# An antibody Fv against a BrnT family toxin

The binder covers a mixed surface on a BrnT family toxin from Acidithiobacillus: a strand rich in valine and proline, the polar turn that follows it, and neighbouring strands and helices bearing charged side chains.

Target sequence: MIIRRIRWDEQKHQSSLEKHGLDFRDADWVLESHYRLDVPVVRNDEMRLQSFAYVFEVLAVLSLAHAERGEESCIISFRKASAEEREMYHEWLENDFTD

Starting Fv: VH: EVQLVESGGGLVQPGGSLRLSCAASGFDFDDKDMNWVRQAPGKGLEWVGEIYDEADSYTTHYAESVKGRFTISRDDSKNSLYLQMNSLKTEDTAVYYCAREEIVLHRALYIPFSFDPWGQGTTVTVSS VL: DIVMTQTPLSLSVTPGQPASISCKSSQSLLPKYGFTFLNWVLQKPGQSPQRLIYEVSNRFSGVPDRFSGSGSGTDFTLKISRVEAEDVGVYYCMQVYSLTTFGQGTKLEIK

Folding the sequences together gives this model.
Amino acid sequence: MIIRRIRWDEQKHQSSLEKHGLDFRDADWVLESHYRLDVPVVRNDEMRLQSFAYVFEVLAVLSLAHAERGEESCIISFRKASAEEREMYHEWLENDFTD
Amino acid sequence: EVQLVESGGGLVQPGGSLRLSCAASGFDFDDKDMNWVRQAPGKGLEWVGEIYDEADSYTTHYAESVKGRFTISRDDSKNSLYLQMNSLKTEDTAVYYCAREEIVLHRALYIPFSFDPWGQGTTVTVSS
Amino acid sequence: DIVMTQTPLSLSVTPGQPASISCKSSQSLLPKYGFTFLNWVLQKPGQSPQRLIYEVSNRFSGVPDRFSGSGSGTDFTLKISRVEAEDVGVYYCMQVYSLTTFGQGTKLEIK
């Protein structure tokens, strides 16, 4: 069985943890959410995603930036969603989400 | 406060070298693509080059006018961007700005449309 | 490289009057991912450049609604419906398709 590997730059992890109070080790709160919204980030030849989910452990919509490389997810940032991002996420849940 | 501050400009002779620095603060520098733009005296803006973040392997691109002479690098541990300029010519005389690529959330996509912020610039003069 | 050509290169405008700046690209700016990567940038006297308009017609936060952008293909326009003293500066169109290039700039002055 092949399981997704999560990796990151440890300096980025420590900086992001200090700034946002969210541990990259908990990225699966978003990555494995049934209510996850993925927003593509336009980049050169590589797809990057900004993923959103309401996370009960934090009582907030969280935003996770990540790049997908084969069987690995490279975590770039992990923070609470902005007001604009929350509005987008709730509109998506209300209008476009299908169970 | 989100801020970029350039330094390292000065007077140099043709054929010489100079290294510019750009110090970033107030944002997560590590996951941003960065750019250098220059402006010759009394002239318009000219893009010099870019460098991607670590997730995109620090890939660089350059304007044809500087390719092979200029090298962009970054040190994420110091929140710093660099421009190494070699084989300088008089036409390289300009104010050099660093600028952060701005990614805008627009119609359910994050799109790199513009630059924000820009630094205040550092002046390079290449003259005999 | 995509060459961006602005006209006029200089404008002198009486306050309260409209201004219009043309930007033409050497190649059609075909939509990529459904977007046209054409922006406008303003450099006020003695300042660094600052963002103005993205994706042809969208104002960045804090940009007055007297600024409007339009166009497609090779022909793009920035309009200021009623010029004010604070609008003085040099306006650049900017494309970011693969390598960034700027127009030559249009200097706006108050008459």
């Amino acid at each position: 069985m092949i399981i997704r590997r999560i990796r990151w730059d440890e300096q980025k992890h420590q900086s992001s943890l200090e700034k946002h109070g969210l541990d990259f080790r908990d990225a699966d709160w978003v990555l494995e959410s049934h209510y996850r919204l993925d927003v593509p980030v336009v980049r050169n030849d590589e797809m990057r995603l900004q993923s959103f989910a309401y996370v009960f452990e934090v009582l907030a919509v969280l935003s996770l930036a990540h790049a997908e490389r084969g069987e690995e997810s490279c975590i770039i940032s992990f923070r609470k969603a902005s007001a604009e991002e929350r509005e987008m996420y709730h509109e998506w849940l209300e209008n476009d989400f299908t169970d | 406060e989100v801020q970029l501050v350039e330094s390292g400009g000065g007077l140099v002779q043709p054929g010489g070298s100079l290294r510019l620095s750009c110090a970033a603060s107030g944002f997560d520098f590590d996951d941003k693509d960065m750019n250098w733009v220059r402006q010759a005296p009394g002239k318009g803006l000219e893009w010099v080059g870019e460098i991607y973040d670590e997730a995109d392997s620090y890939t660089t691109h350059y304007a044809e006018s500087v390719k092979g002479r200029f090298t962009i690098s970054r040190d994420d541990s110091k929140n710093s961007l660099y421009l190494q300029m070699n084989s300088l010519k008089t036409e390289d005389t300009a104010v050099y700005y660093c600028a952060r690529e701005e990614i805008v959330l627009h119609r359910a996509l994050y799109i790199p449309f513009s630059f924000d912020p820009w630094g205040q610039g550092t002046t390079v003069t290449v003259s005999s | 490289d995509i060459v961006m050509t602005q006209t006029p290169l200089s404008l002198s405008v009486t306050p309260g009057q409209p201004a219009s700046i043309s930007c033409k690209s050497s190649q059609s700016l075909l939509p990529k991912y459904g977007f046209t990567f054409l922006n406008w940038v303003l450099q006020k006297p003695g300042q660094s450049p600052q963002r103005l308009i993205y994706e042809v017609s969208n104002r960045f936060s804090g940009v007055p609604d007297r600024f409007s952008g339009s166009g497609s293909g090779t022909d793009f326009t920035l309009k200021i419906s009623r010029v004010e003293a604070e609008d003085v500066g040099v306006y650049y169109c900017m494309q970011v398709y693969s390598l960034t290039t700027f127009g030559q700039g249009t200097k706006l002055e108050i008459k």

All structures here are model-generated, and the effects on binding are predicted from them, not measured. Binder residues carry the prefix VH or VL and are numbered sequentially along each chain, while unprefixed residues belong to the target. Each mutant is built on, and compared with, the incumbent, the best design so far.

## VH CDR1 and CDR3

VH D30M replaces an aspartate that rests against K12. Is this mutant expected to keep, gain or lose binding?

It is likely to lose binding, so the starting design stays. The model finds no reliable placement for the mutant, leaving no contacts to explain the loss.

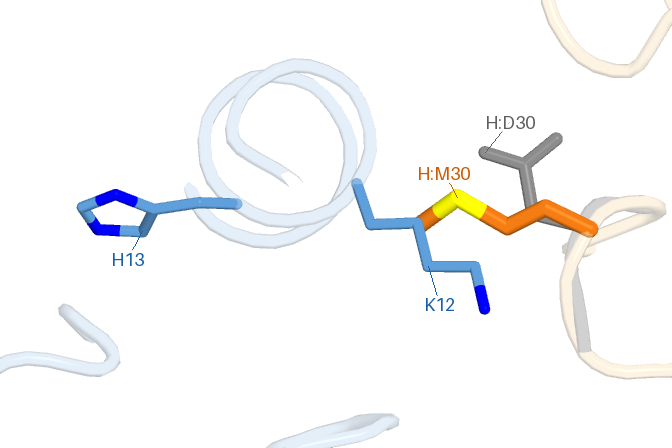
VH D30M overlaid on the earlier pose near K12 and H13, with the old side chain gray, the new one orange and target residues blue. Here and below, any dashes link polar atoms that lie close in one sampled model; the text counts only contacts that most of the models share.

VH Y110L changes a tyrosine that touches V39, V41, Q50 and F52, hydrogen bonds to E85, and pairs its backbone with P40 and V42. Is it likely to harm binding?

No, it is predicted to be highly beneficial and becomes the incumbent. Leucine keeps the backbone pairing and the packing on V39 and V41, while other VH residues gain contacts with S15, K19 and R79. A compact aliphatic group probably suits these valines better than the long aromatic ring.

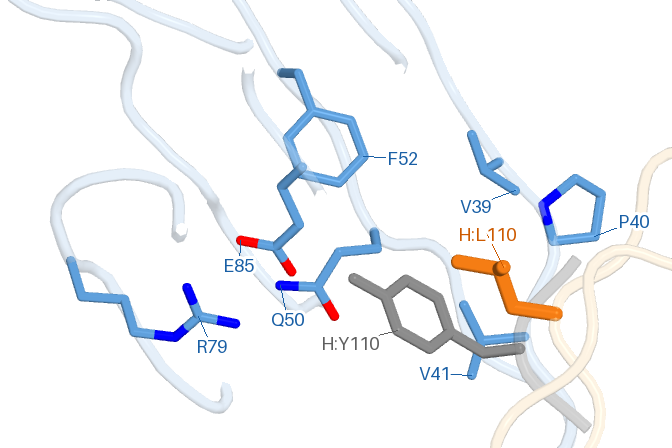
VH Y110L beside V39, P40, V41, Q50, F52 and E85.

VH L109T alters a leucine lying against P40 and M47. Does it leave affinity unchanged?

No, predicted affinity actually increases, and the substitution is carried forward. Threonine retains P40 and gives up M47, which does not by itself explain the gain.

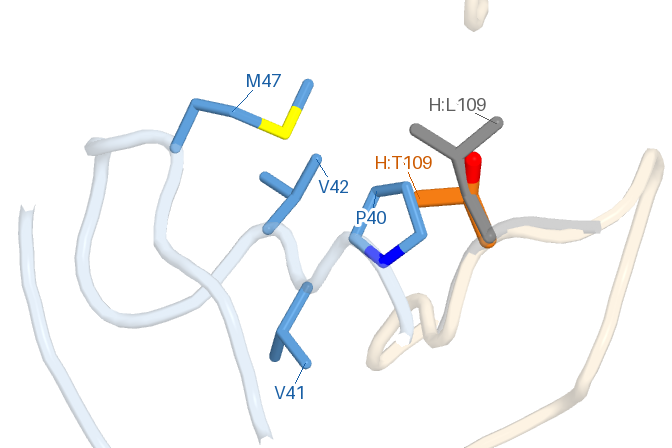
VH L109T with P40, V41, V42 and M47.

VH D31I removes an aspartate that forms a salt bridge with R79 but also lies near E85. Does it improve affinity?

Yes, computed affinity improves, and this mutant takes over. Isoleucine still packs against R79. Relief of the repulsion from E85 may outweigh losing the salt bridge, along with contacts made by VH D28 and VH Y58.

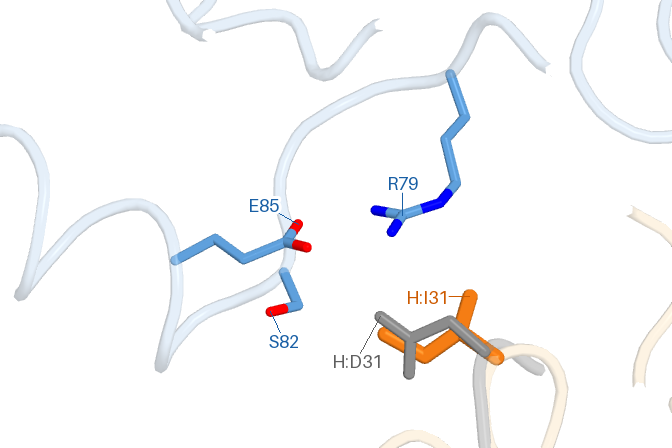
VH D31I near R79, S82 and E85.

## Around the target's strand and turn

VL P31S + VL Y97R changes two residues, in CDR1 and CDR3, that have no consistent target contact. Should we expect binding to hold, rise or fall?

It is likely to hold about level, and the pair is not adopted. The arginine forms a salt bridge with D45, which the serine just grazes. Losses elsewhere, including the bridge from VH D53 to R43, may offset this.

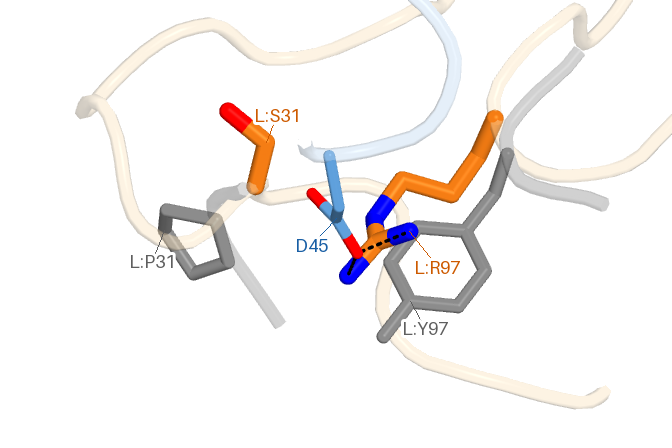
VL P31S + VL Y97R around D45.

VH L110Y puts tyrosine back where leucine packs on V39 and V41 and pairs with the strand's backbone. Is this likely to be harmful?

Yes, it is predicted to be very harmful, and leucine stays. The binder shifts, and the tyrosine touches only V39, without the backbone hydrogen bonds. This supports the inference that the ring fits poorly here.

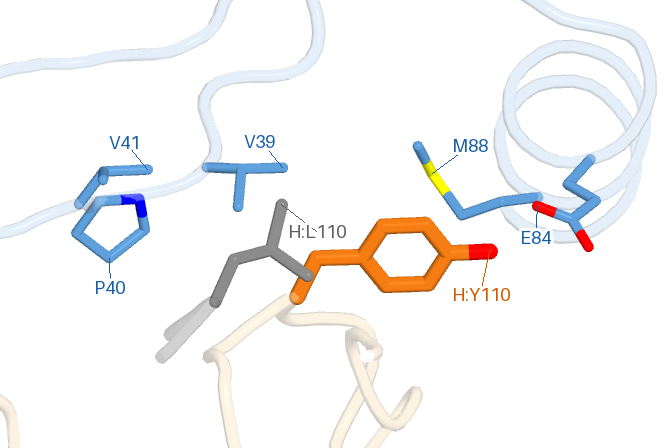
VH L110Y with V39, P40, V41, E84 and M88.

VL Y33R replaces a CDR1 tyrosine that lies against V42, E46 and M47 and hydrogen bonds to the D45 backbone. Does affinity remain intact?

No, modelled affinity drops sharply, and the incumbent stands. Arginine keeps V42 and M47 but loses the contacts with D45 and E46, despite its complementary charge. The site seems to prefer a flat ring with a hydroxyl to a flexible cation.

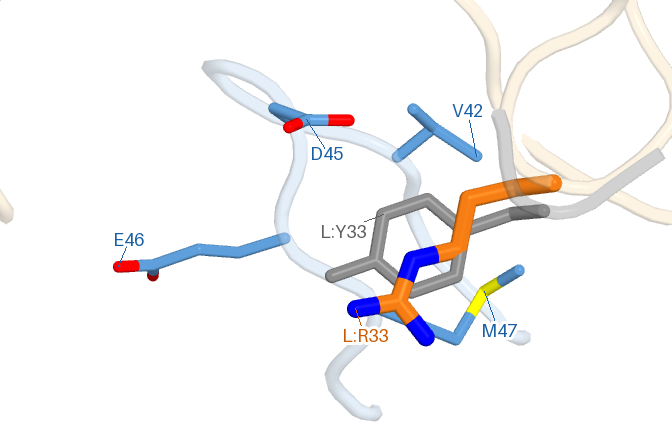
VL Y33R beside V42, D45, E46 and M47.

VH Y52R exchanges a CDR2 tyrosine resting on N44. Would affinity improve?

No, predicted affinity is about steady, so tyrosine is retained. Arginine still packs on N44 and adds a hydrogen bond to it, while VH P112 loses contact with V42. The two effects may cancel.

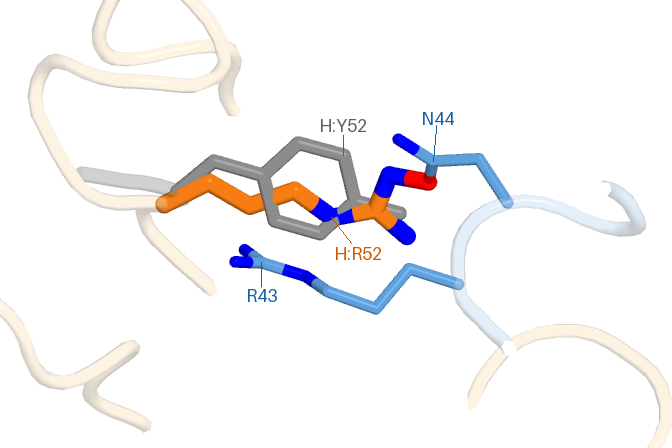
VH Y52R near R43 and N44.

VH A55L + VH L110V enlarges an alanine that only brushes K12, I76 and S77, and shortens the leucine on V39 and V41. Is the mutant expected to keep, gain or lose binding?

It is likely to lose a great deal, and it is set aside. No dependable pose emerges. Crowding at the first position or poorer packing at the second is plausible, but their effects cannot be separated.

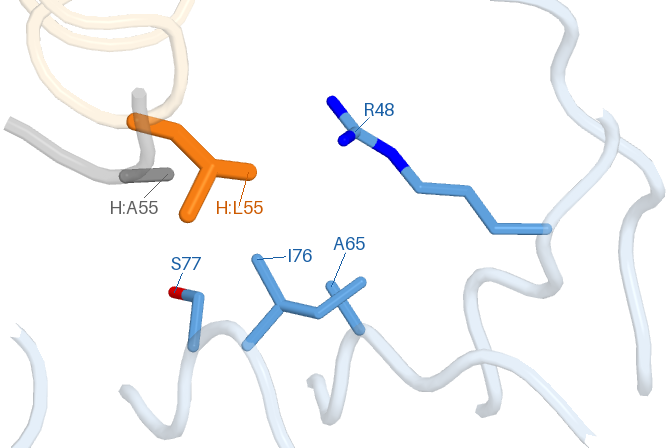
VH A55L among R48, A65, I76 and S77.

VH F113A + VL P31S alters a CDR3 phenylalanine and a CDR1 proline, neither in steady contact with the target. Is the pair likely to hurt binding?

No, it is likely beneficial, and both substitutions join the incumbent. The alanine makes no steady contact, and the serine only skims V42, N44 and D45. Nearby, VL K32 gains a backbone hydrogen bond to D45 and VH T109 reaches V42, while some contacts with R43 and N44 are lost. The loops may settle differently, but neither substitution can be credited alone.

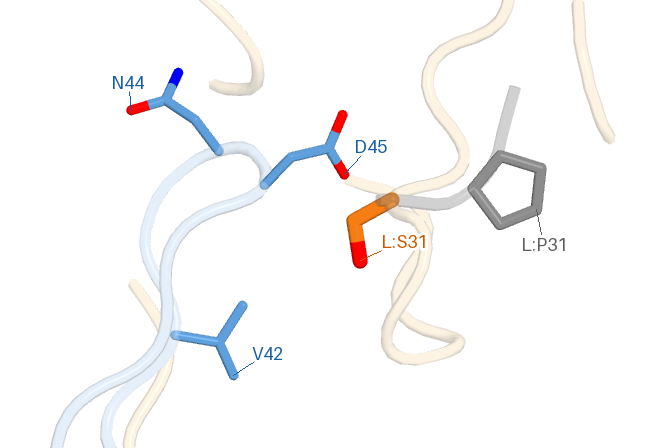
VL P31S near V42, N44 and D45.

## The basic patch and the strand's edge

VH D33Y removes a CDR1 salt bridge to R43. Does it leave affinity intact?

Yes, computed affinity is essentially intact, and the incumbent is unchanged. Tyrosine packs against R43 and hydrogen bonds to it, while VH E101 supplies a replacement bridge. These may compensate for the lost ion pair and for VH E54 letting go of K12.

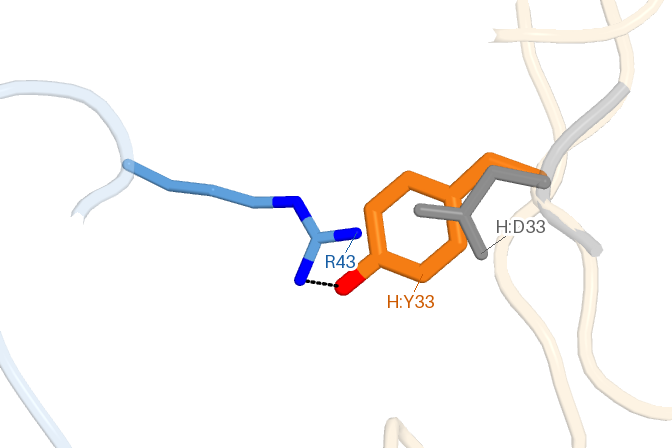
VH D33Y beside R43.

VH A55V adds bulk to a CDR2 residue whose backbone now hydrogen bonds to K12. Does this strengthen binding?

No, predicted affinity drops, so alanine stays. Valine keeps that bond and touches S77, but neighbouring VH E54 loses its hydrogen bond to the S16 backbone. The branched side chain may nudge the loop out of place.

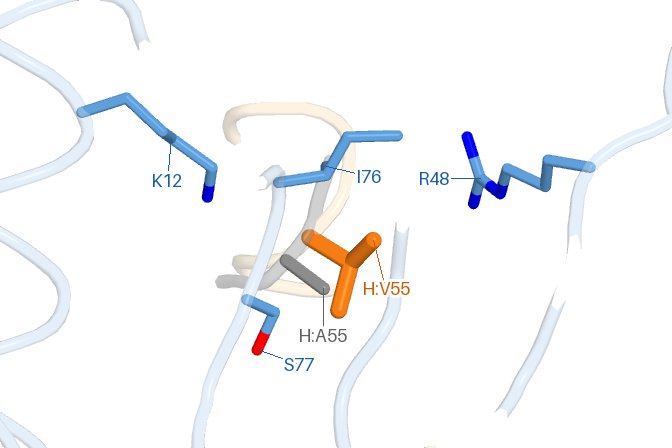
VH A55V with K12, R48, I76 and S77.

VH D30G strips away a side chain that now rests on K19. Is binding expected to hold, rise or fall?

It is likely to hold, and the incumbent remains. Glycine scarcely reaches K19, but VH Y58 gains a hydrogen bond to that lysine. The aspartate appears dispensable here, although methionine fares worse in the starting design.

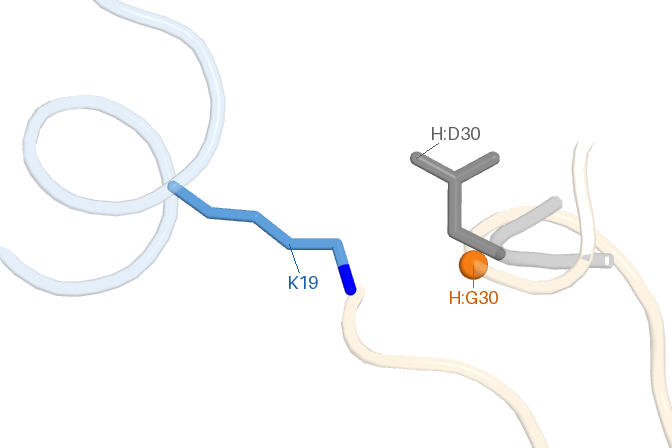
VH D30G next to K19.

VH E54Q neutralizes a CDR2 glutamate that bridges to K12, hydrogen bonds with K12, S15, S16 and H20, and touches K19. Is it likely to be harmful?

No, it is likely neutral, and it is not carried forward. Glutamine lies against S15, S16 and K19 without those polar bonds. A new salt bridge from VH D30 to K19 may make up part of the difference.

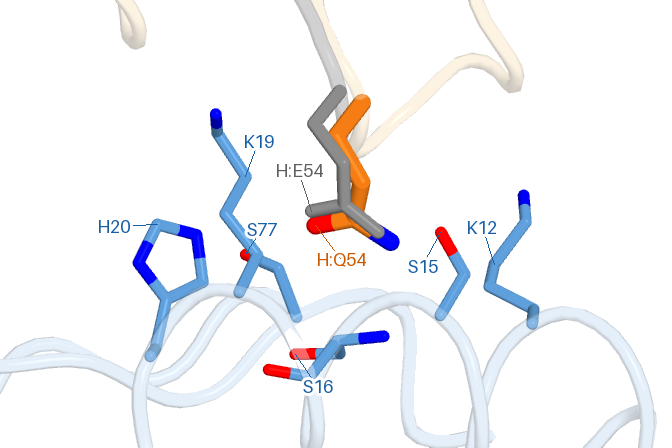
VH E54Q among K12, S15, S16, K19 and H20.

VH T109W puts a large ring where threonine touches P40 and V42. Is affinity preserved?

Yes, modelled affinity is about the same, and threonine is kept. Tryptophan holds both contacts and adds M47, while VL Y33 loses its packing on D45. There seems to be room here, so size alone does not explain threonine's advantage over leucine.

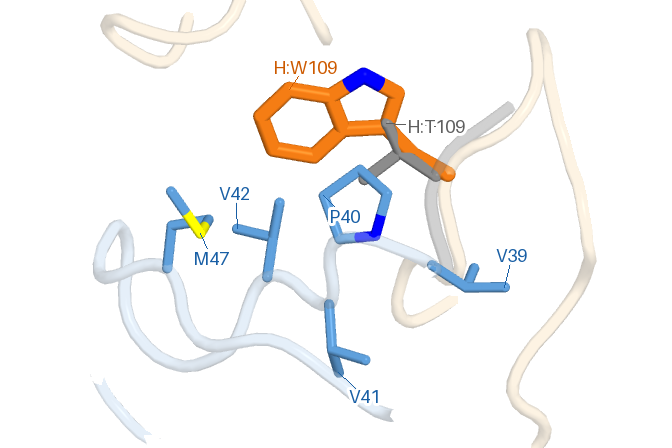
VH T109W along V39, P40, V41, V42 and M47.

## The interface as a whole

The best design carries VH D31I + VH L109T + VH Y110L + VH F113A + VL P31S, and it is predicted to bind far better than the start.

Its sequence: VH: EVQLVESGGGLVQPGGSLRLSCAASGFDFDIKDMNWVRQAPGKGLEWVGEIYDEADSYTTHYAESVKGRFTISRDDSKNSLYLQMNSLKTEDTAVYYCAREEIVLHRATLIPASFDPWGQGTTVTVSS VL: DIVMTQTPLSLSVTPGQPASISCKSSQSLLSKYGFTFLNWVLQKPGQSPQRLIYEVSNRFSGVPDRFSGSGSGTDFTLKISRVEAEDVGVYYCMQVYSLTTFGQGTKLEIK

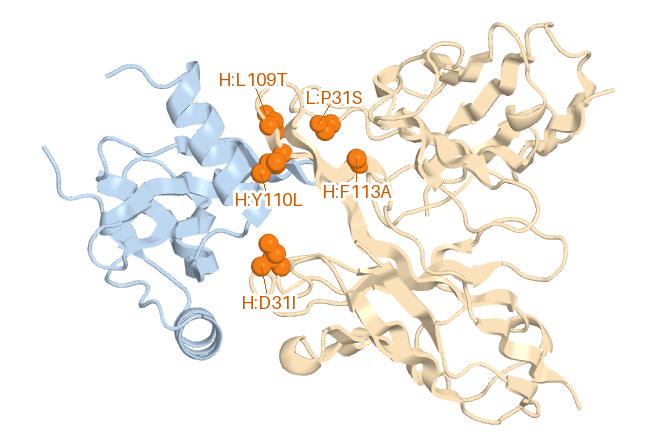
The final complex, with the target pale blue, the binder pale orange and side chains that differ from the start as orange spheres.

The predictions favor a binder anchored on the strand from V39 to V42. Leucine at VH 110 supplies aliphatic packing and backbone pairing there, and tyrosine at VL 33 covers V42 and the adjoining turn. They also favor isoleucine over aspartate at VH 31, near E85, a small alanine at VH 55, and threonine or tryptophan at VH 109. VH A113 and VL S31 are supported only as a pair.

Acidic VH residues meet K12, K19, R43 and R48, but the charge at VH 30, VH 33 or VH 54 can be removed singly at little predicted cost, given a suitable replacement. Extra contacts alone do not ensure a gain. The substitutions to avoid, according to the models, are tyrosine at VH 110, arginine at VL 33, valine at VH 55, methionine at VH 30, and the combination VH A55L + VH L110V.